Target, a HIT family protein from Methanothermobacter thermautotrophicus: MGEFGVFEEYDFGEYLYEGDHWIVFLAPNQSNLGTCVVALKRNEKFLGNLRKDEWEEMLLIISELENAVKREFGATMFNWGVLLNSFYRDNTPPPHLHWHFIPRYRGKVTVNGETFDDPFFGYMRPRPPKRISGETLLEIGRKILRWIKI

Starting minibinder, 64 residues: MRFESPEELAKFIIFLLRRGNPNLRLVEKPRIRTDDDGVVIIILVVEVNGELFTIRLRVRRRRR

Here is the predicted structure of the unmutated complex.
Amino acid sequence: MGEFGVFEEYDFGEYLYEGDHWIVFLAPNQSNLGTCVVALKRNEKFLGNLRKDEWEEMLLIISELENAVKREFGATMFNWGVLLNSFYRDNTPPPHLHWHFIPRYRGKVTVNGETFDDPFFGYMRPRPPKRISGETLLEIGRKILRWIKI
Amino acid sequence: MRFESPEELAKFIIFLLRRGNPNLRLVEKPRIRTDDDGVVIIILVVEVNGELFTIRLRVRRRRR
Repeated sequence: MGEFGVFEEYDFGEYLYEGDHWIVFLAPNQSNLGTCVVALKRNEKFLGNLRKDEWEEMLLIISELENAVKREFGATMFNWGVLLNSFYRDNTPPPHLHWHFIPRYRGKVTVNGETFDDPFFGYMRPRPPKRISGETLLEIGRKILRWIKI
Repeated sequence: MRFESPEELAKFIIFLLRRGNPNLRLVEKPRIRTDDDGVVIIILVVEVNGELFTIRLRVRRRRR
């Protein structure tokens, strides 16, 4: 499997790390600090078709990502979702299973001098994309990676 | 910037390399060892545009 060719049609963001079955990216939009995409390496669309070992690794990724953003950024809770909307709305890109990981915050957090907030905590409302400096993106990634054992 | 383990450092180096070259792919999990003198050696095998490269990093562990 050409592990990165499948992902070229998606803008998952910056590669952060990978296990045997999943690749984790830092999302390009960091309106919610620490937002990641967790993409399956195998070509598959739907959650019901995941293999046992893919689920087992996902459980580890969930545990480690939640702990990382809680410990490093003080995340209050987390939203997880598989939201294959793009293809069915826009007829592109072809569906490929990926999780969105969206940490949520009661208070403001500062990383590298940049402030992050969650003004609609508890709601799933659209927000303007947040562009961050390359240095801040690197620091977010470094802090998360401290807690990853995979 | 501080790193708590060689594994953390290896992951961060891969993160930097991939950000600098999106076509760079990790072929195998990083290999990490420490020689008898306490020097940490991180070995990365990467593929860039169909070519394989082995990157060997010799890292002296320091604390301040």

The site spans a target helix bearing L138, G141, R142, L145 and R146, the loop from I148 to I150, and strand residues including E14, Y15, L16 and E18. The binder meets it mainly with its opening loop and first helix. All structures and binding effects here are computed, and none has been tested experimentally. Each trial is compared with the reference, the best design so far.

## Trial 1: E8Q/R19K

Q: Is E8Q/R19K expected to keep, gain or lose binding?

A: It is likely to keep it, so the reference stays. In the binder's first helix, Q8 rests against target R146 as E8 does, adding a hydrogen bond to its backbone. K19 keeps the positive charge and the contact with target L138, but trades target E14 for G134.

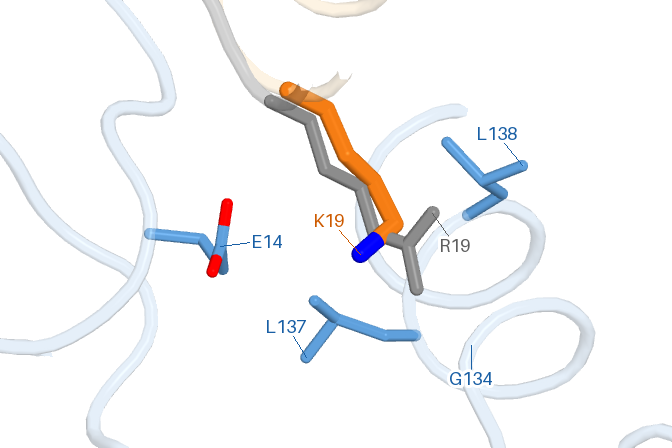
R19K near target E14, G134 and L138, with the old side chain gray, the new one orange and target residues blue. Throughout, dashed lines are the polar contacts of just the one model drawn; the text follows the consensus of the predictions, so the two can differ.

## Trial 2: F3W/R18Y

Q: Does F3W/R18Y bind more tightly than the reference in the model?

A: No, predicted binding is essentially unchanged. In the opening loop, F3 lies against target R142, which the bulkier W3 only grazes. On the helix, Y18 keeps the contact with target Y15 and adds target F4. A loss and a gain may be cancelling out.

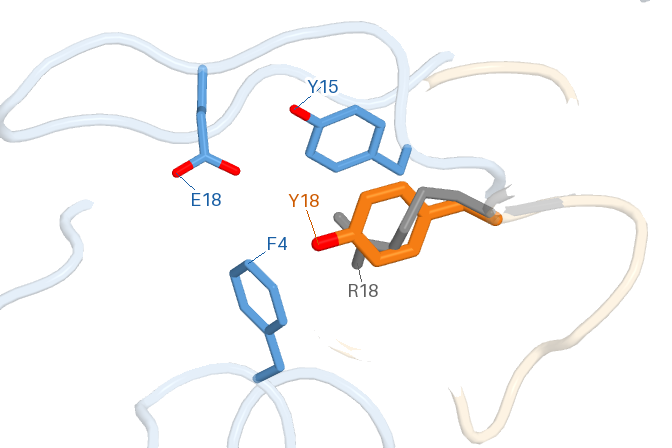
R18Y with target F4, Y15 and E18.

## Trial 3: R18W/R19S

Q: Does predicted binding rise after R18W/R19S?

A: No, it falls. Binder R18 lies against target Y15, and R19 against target E14 and L138. The variant cannot be placed reliably, so its contacts are unknown. Removing two positive charges near the target's glutamates is a plausible cost.

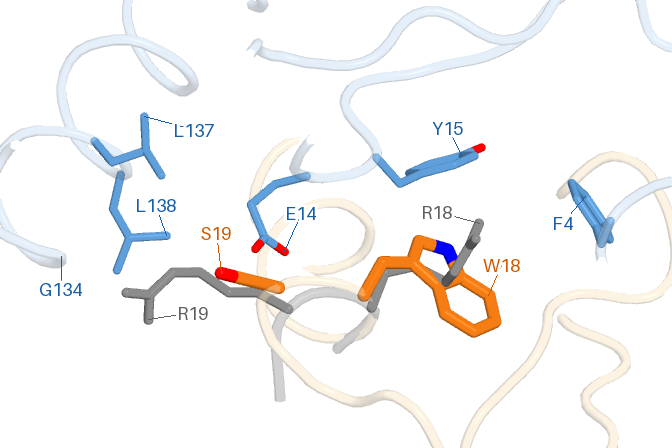
R18W and R19S near target E14, Y15 and L138.

## Trial 4: F15H/L26I

Q: Is modelled binding impaired by F15H/L26I?

A: Yes, and the model finds no dependable pose. Binder F15 fills a greasy patch formed by target L16, L138, G141 and L145, while binder L26, in a loop, only brushes target E18. Putting polar histidine in that patch is the likelier culprit, though neither swap is tested alone.

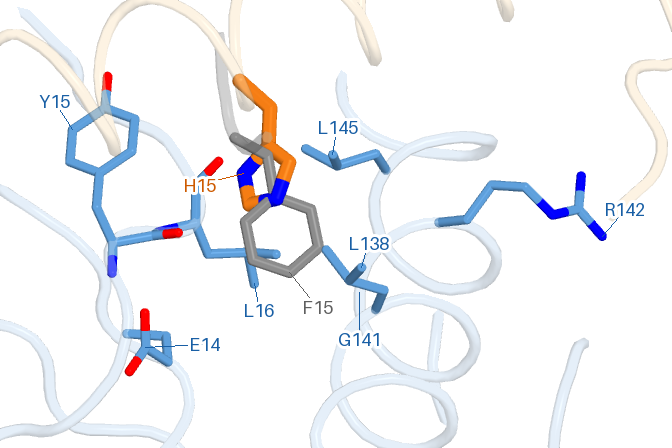
F15H among target L16, L138, G141 and L145.

## Trial 5: F15M/R18K

Q: What is the expected binding outcome of F15M/R18K?

A: Likely improved, and this becomes the reference. M15 keeps target L16 and L145 and picks up Y15, while giving up L138 and G141. Being flexible and nonpolar, methionine probably suits the patch. K18 stays against target Y15 and adds a salt bridge to target E18.

Elsewhere, binder E8 forms a salt bridge with target R146, and binder K11 gains hydrogen bonds to the target backbone, while some packing on target L138 and I148 disappears. The two swaps share the credit.

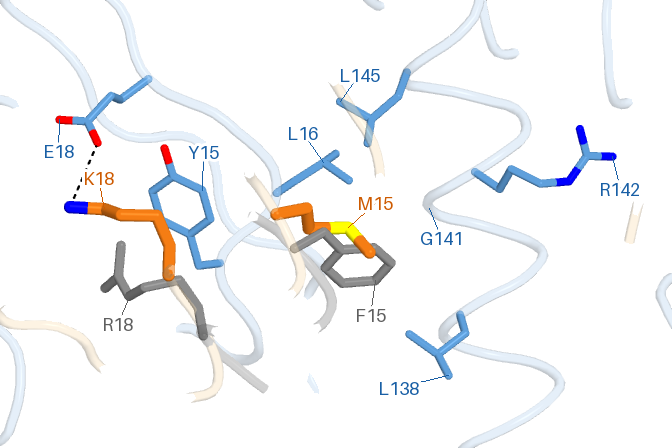
F15M and R18K with target Y15, L16, E18 and L145.

## Trial 6: R2W/K18E

Q: Should we expect R2W/K18E to keep, gain or lose binding?

A: It is likely to lose a great deal, with no trustworthy pose. In the reference, binder R2 makes a backbone hydrogen bond to target R142, and K18 pairs with target E18. Glutamate at binder position 18 would turn that attraction into repulsion, though the bulky W2 may also contribute.

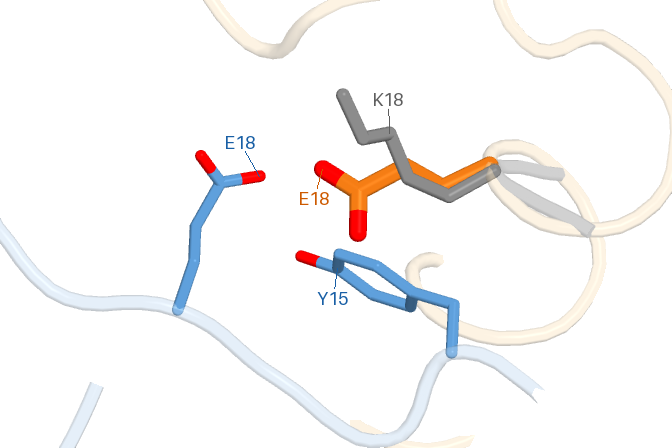
K18E near target Y15 and E18, with the variant laid onto the earlier design's pose.

## Trial 7: K11M/P22V

Q: Is K11M/P22V predicted to bind more tightly than the reference?

A: No, predicted binding is far weaker, and the pose is uncertain. Binder K11 hydrogen-bonds to the backbone of target L145, R146 and I148, where the target helix ends. Methionine has similar reach but cannot donate those bonds. Replacing binder P22, which touches target F4, may also loosen its loop.

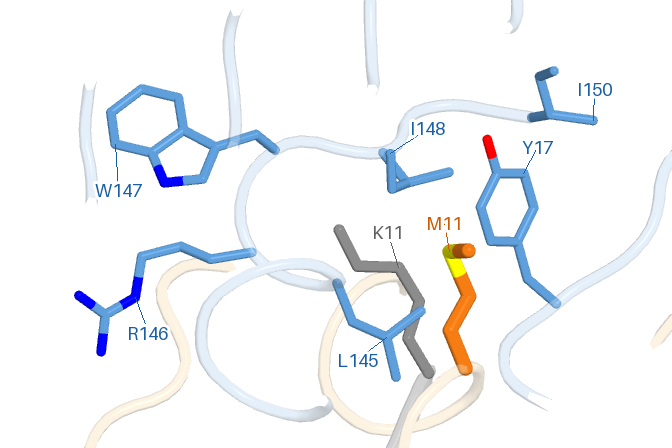
K11M near target L145, R146, I148 and I150.

## Trial 8: R2M/I14V

Q: Does computed binding rise after R2M/I14V?

A: Yes, it rises, and both swaps carry forward. M2 loses the backbone hydrogen bond to target R142 in this model, but removes a positive charge near that arginine, which may help. On the helix, V14 settles against target Y15, where I14 has no consistent contact in the reference. Binder K11 shifts its hydrogen bonding from target L145 and R146 toward I150, binder F12 gains target L145, and binder E8 loses its bridge to R146.

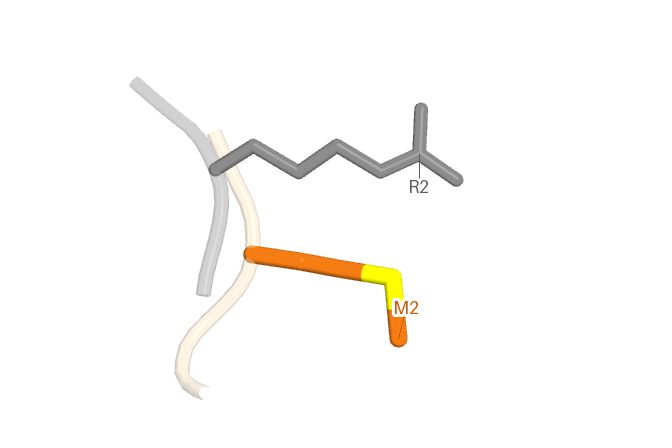
R2M, with no target residue close enough to be drawn.

## Trial 9: E4D/E8M

Q: Is predicted binding impaired by E4D/E8M?

A: Not at all; it is enhanced, giving a new reference. In the opening loop, the shorter D4 preserves E4's salt bridge to target R146. M8 gives up E8's salt bridge to target R142 and lies across R142, L145 and R146. Arginines have long nonpolar stems, and covering these may be worth more than an exposed charge pair.

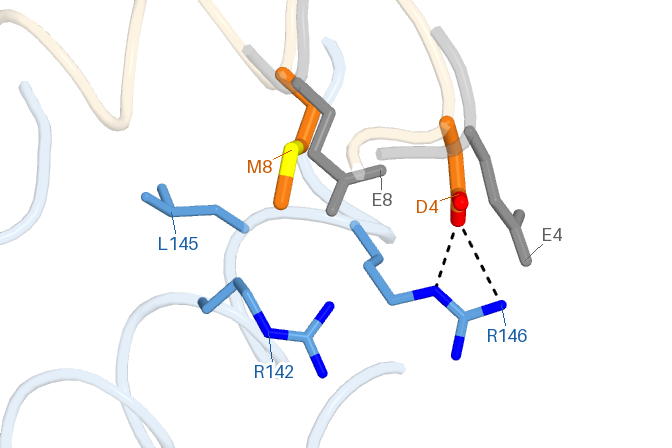
E4D and E8M with target R142, L145 and R146.

## Trial 10: R19I/L26M

Q: How is R19I/L26M expected to bind relative to the reference?

A: Likely much worse. I19 still touches target E14 but cannot make the salt bridge that R19 now forms with it. M26 only skims target E18, which binder L26 now rests against. Since lysine is tolerated at position 19 while the serine and isoleucine variants both suffer, positive charge probably matters here.

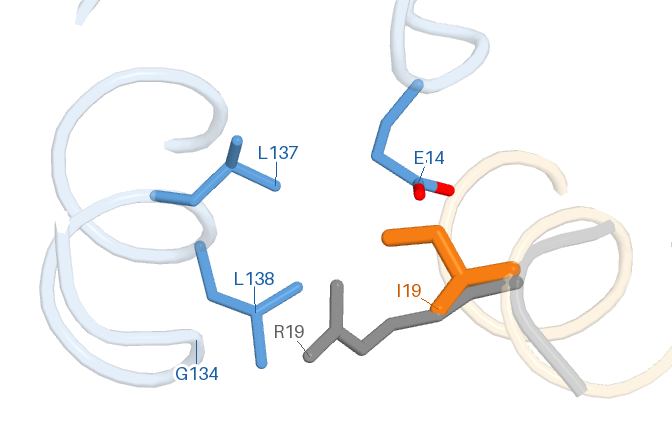
R19I near target E14 and L138.

## Trial 11: N21I/L52R

Q: Is N21I/L52R likely to keep, gain or lose binding?

A: It is likely to gain, and becomes the reference. Neither binder position 21, in a loop, nor 52, in the third strand, touches the target consistently before or after. Binder M8 even loses its contact with target L145. The contacts do not explain this gain.

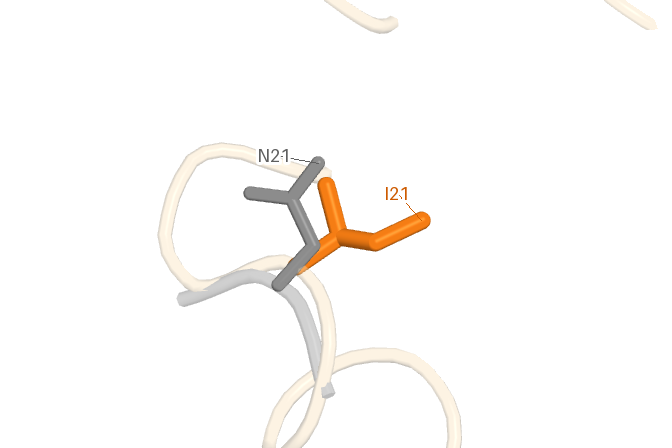
N21I, with no target residue near enough to appear.

## Trial 12: M1L/D37N

Q: Does the model have M1L/D37N binding more tightly than the reference?

A: No, predicted binding is about the same, and neither swap is kept. Binder M1 only brushes target R142 and R146, while L1 adds a backbone hydrogen bond to R146, perhaps worth little at a mobile chain end. Binder loop position 37 makes no lasting contact either way.

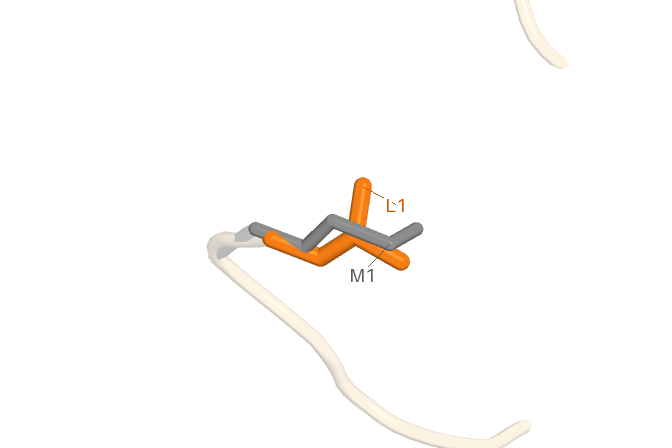
M1L, with no target residue within drawing range.

## Trial 13: M1L/T34H

Q: Does predicted binding rise after M1L/T34H?

A: No, it stays flat, as does the reference. L1 again makes the backbone hydrogen bond to target R146, and binder M8 regains target L145. Position 34, in the binder's first strand, has no stable target contact with either side chain. An extra contact need not bring an improvement.

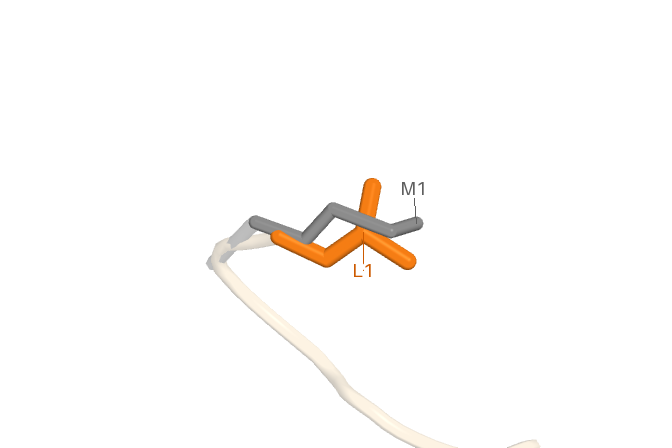
M1L, again with no target residue close enough to show.

## Trial 14: D4E/M8E

Q: Is computed binding impaired by D4E/M8E?

A: Yes, impaired. E4 touches target R146 without D4's salt bridge. E8 regains a bridge to target R142 in place of methionine's packing there. This reverses trial 9 and supports the D4 and M8 pairing, without separating their contributions.

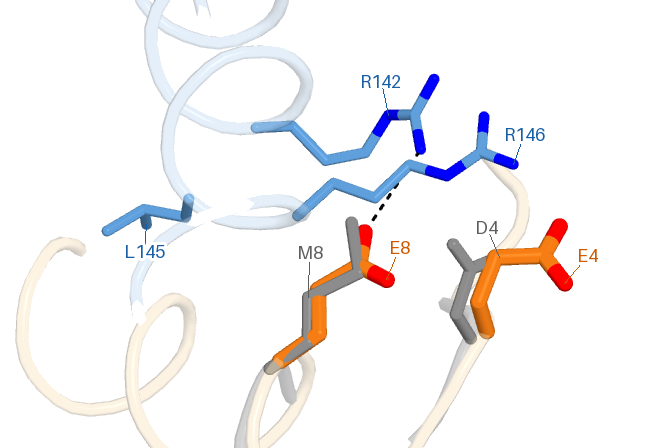
D4E and M8E with target R142, L145 and R146.

## Trial 15: M1Y/K29M

Q: What binding outcome is expected for M1Y/K29M?

A: Likely severely impaired. Binder K29, in a loop, now hydrogen-bonds to the backbone of target K149 and leans on I150. M29 loses both and lies against target E18 and G19. Y1 makes no lasting contact, binder F3 and D4 lose packing on the target's arginines, and binder R19 loses its salt bridge. Losing the lysine's anchor may unsettle the wider interface.

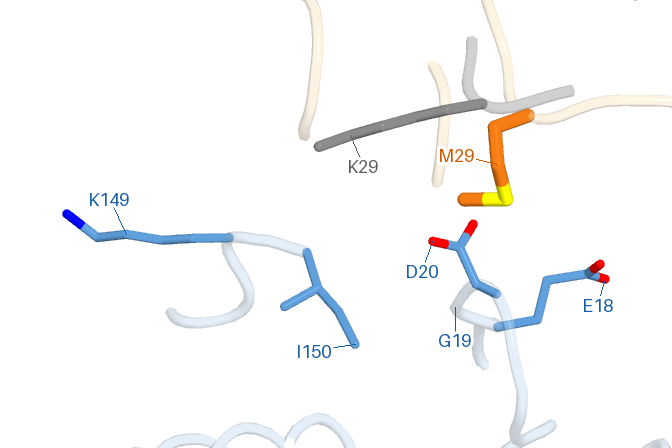
K29M with target E18, G19, K149 and I150.

## Trial 16: K18Q/K29R

Q: Is K18Q/K29R predicted to keep, gain or lose binding?

A: It is likely to lose heavily. Q18 keeps K18's contact with target Y15 but lacks the charge, and binder M15 slips off Y15. R29 stays positive yet loses the hydrogen bond to target K149, merely grazing target D20, E57 and I150. Position 29 may need lysine's shape as well as its charge, though Q18 could share the blame.

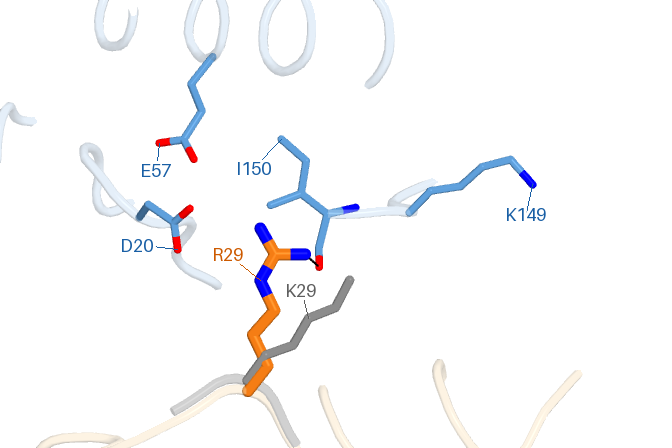
K29R near target D20, E57, K149 and I150.

## What this target wants

The best design comes from trial 11. It carries R2M/E4D/E8M/I14V/F15M/R18K/N21I/L52R and is predicted to bind far better than the start, with a confidently modelled interface.

Final sequence: MMFDSPEMLAKFIVMLLKRGIPNLRLVEKPRIRTDDDGVVIIILVVEVNGERFTIRLRVRRRRR

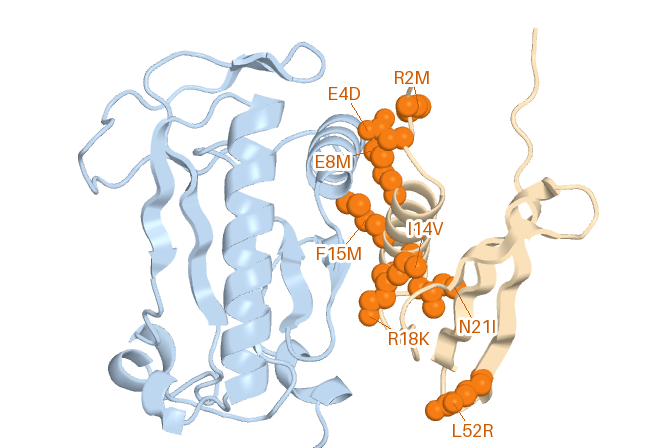
The final complex, with the target pale blue, the binder pale orange and side chains that differ from the start as orange spheres.

The predictions favor a nonpolar center. Binder M15 sits among target Y15, L16, L138 and G141, flanked by binder V14 and L16. Binder M2, F3, M8 and F12 cover target R142, while binder D4 pairs with target R146.

Around that center, they favor lysines at binder positions 11 and 29 to hydrogen-bond to the backbone at the target's end, K18 against target Y15, and a positive side chain at 19 near target E14.

They argue against histidine at binder position 15, glutamate at 18, uncharged residues at 19, returning to glutamates at 4 and 8, and replacing K11 or K29. Every swap is tried with a partner, so these preferences for individual positions remain inferences.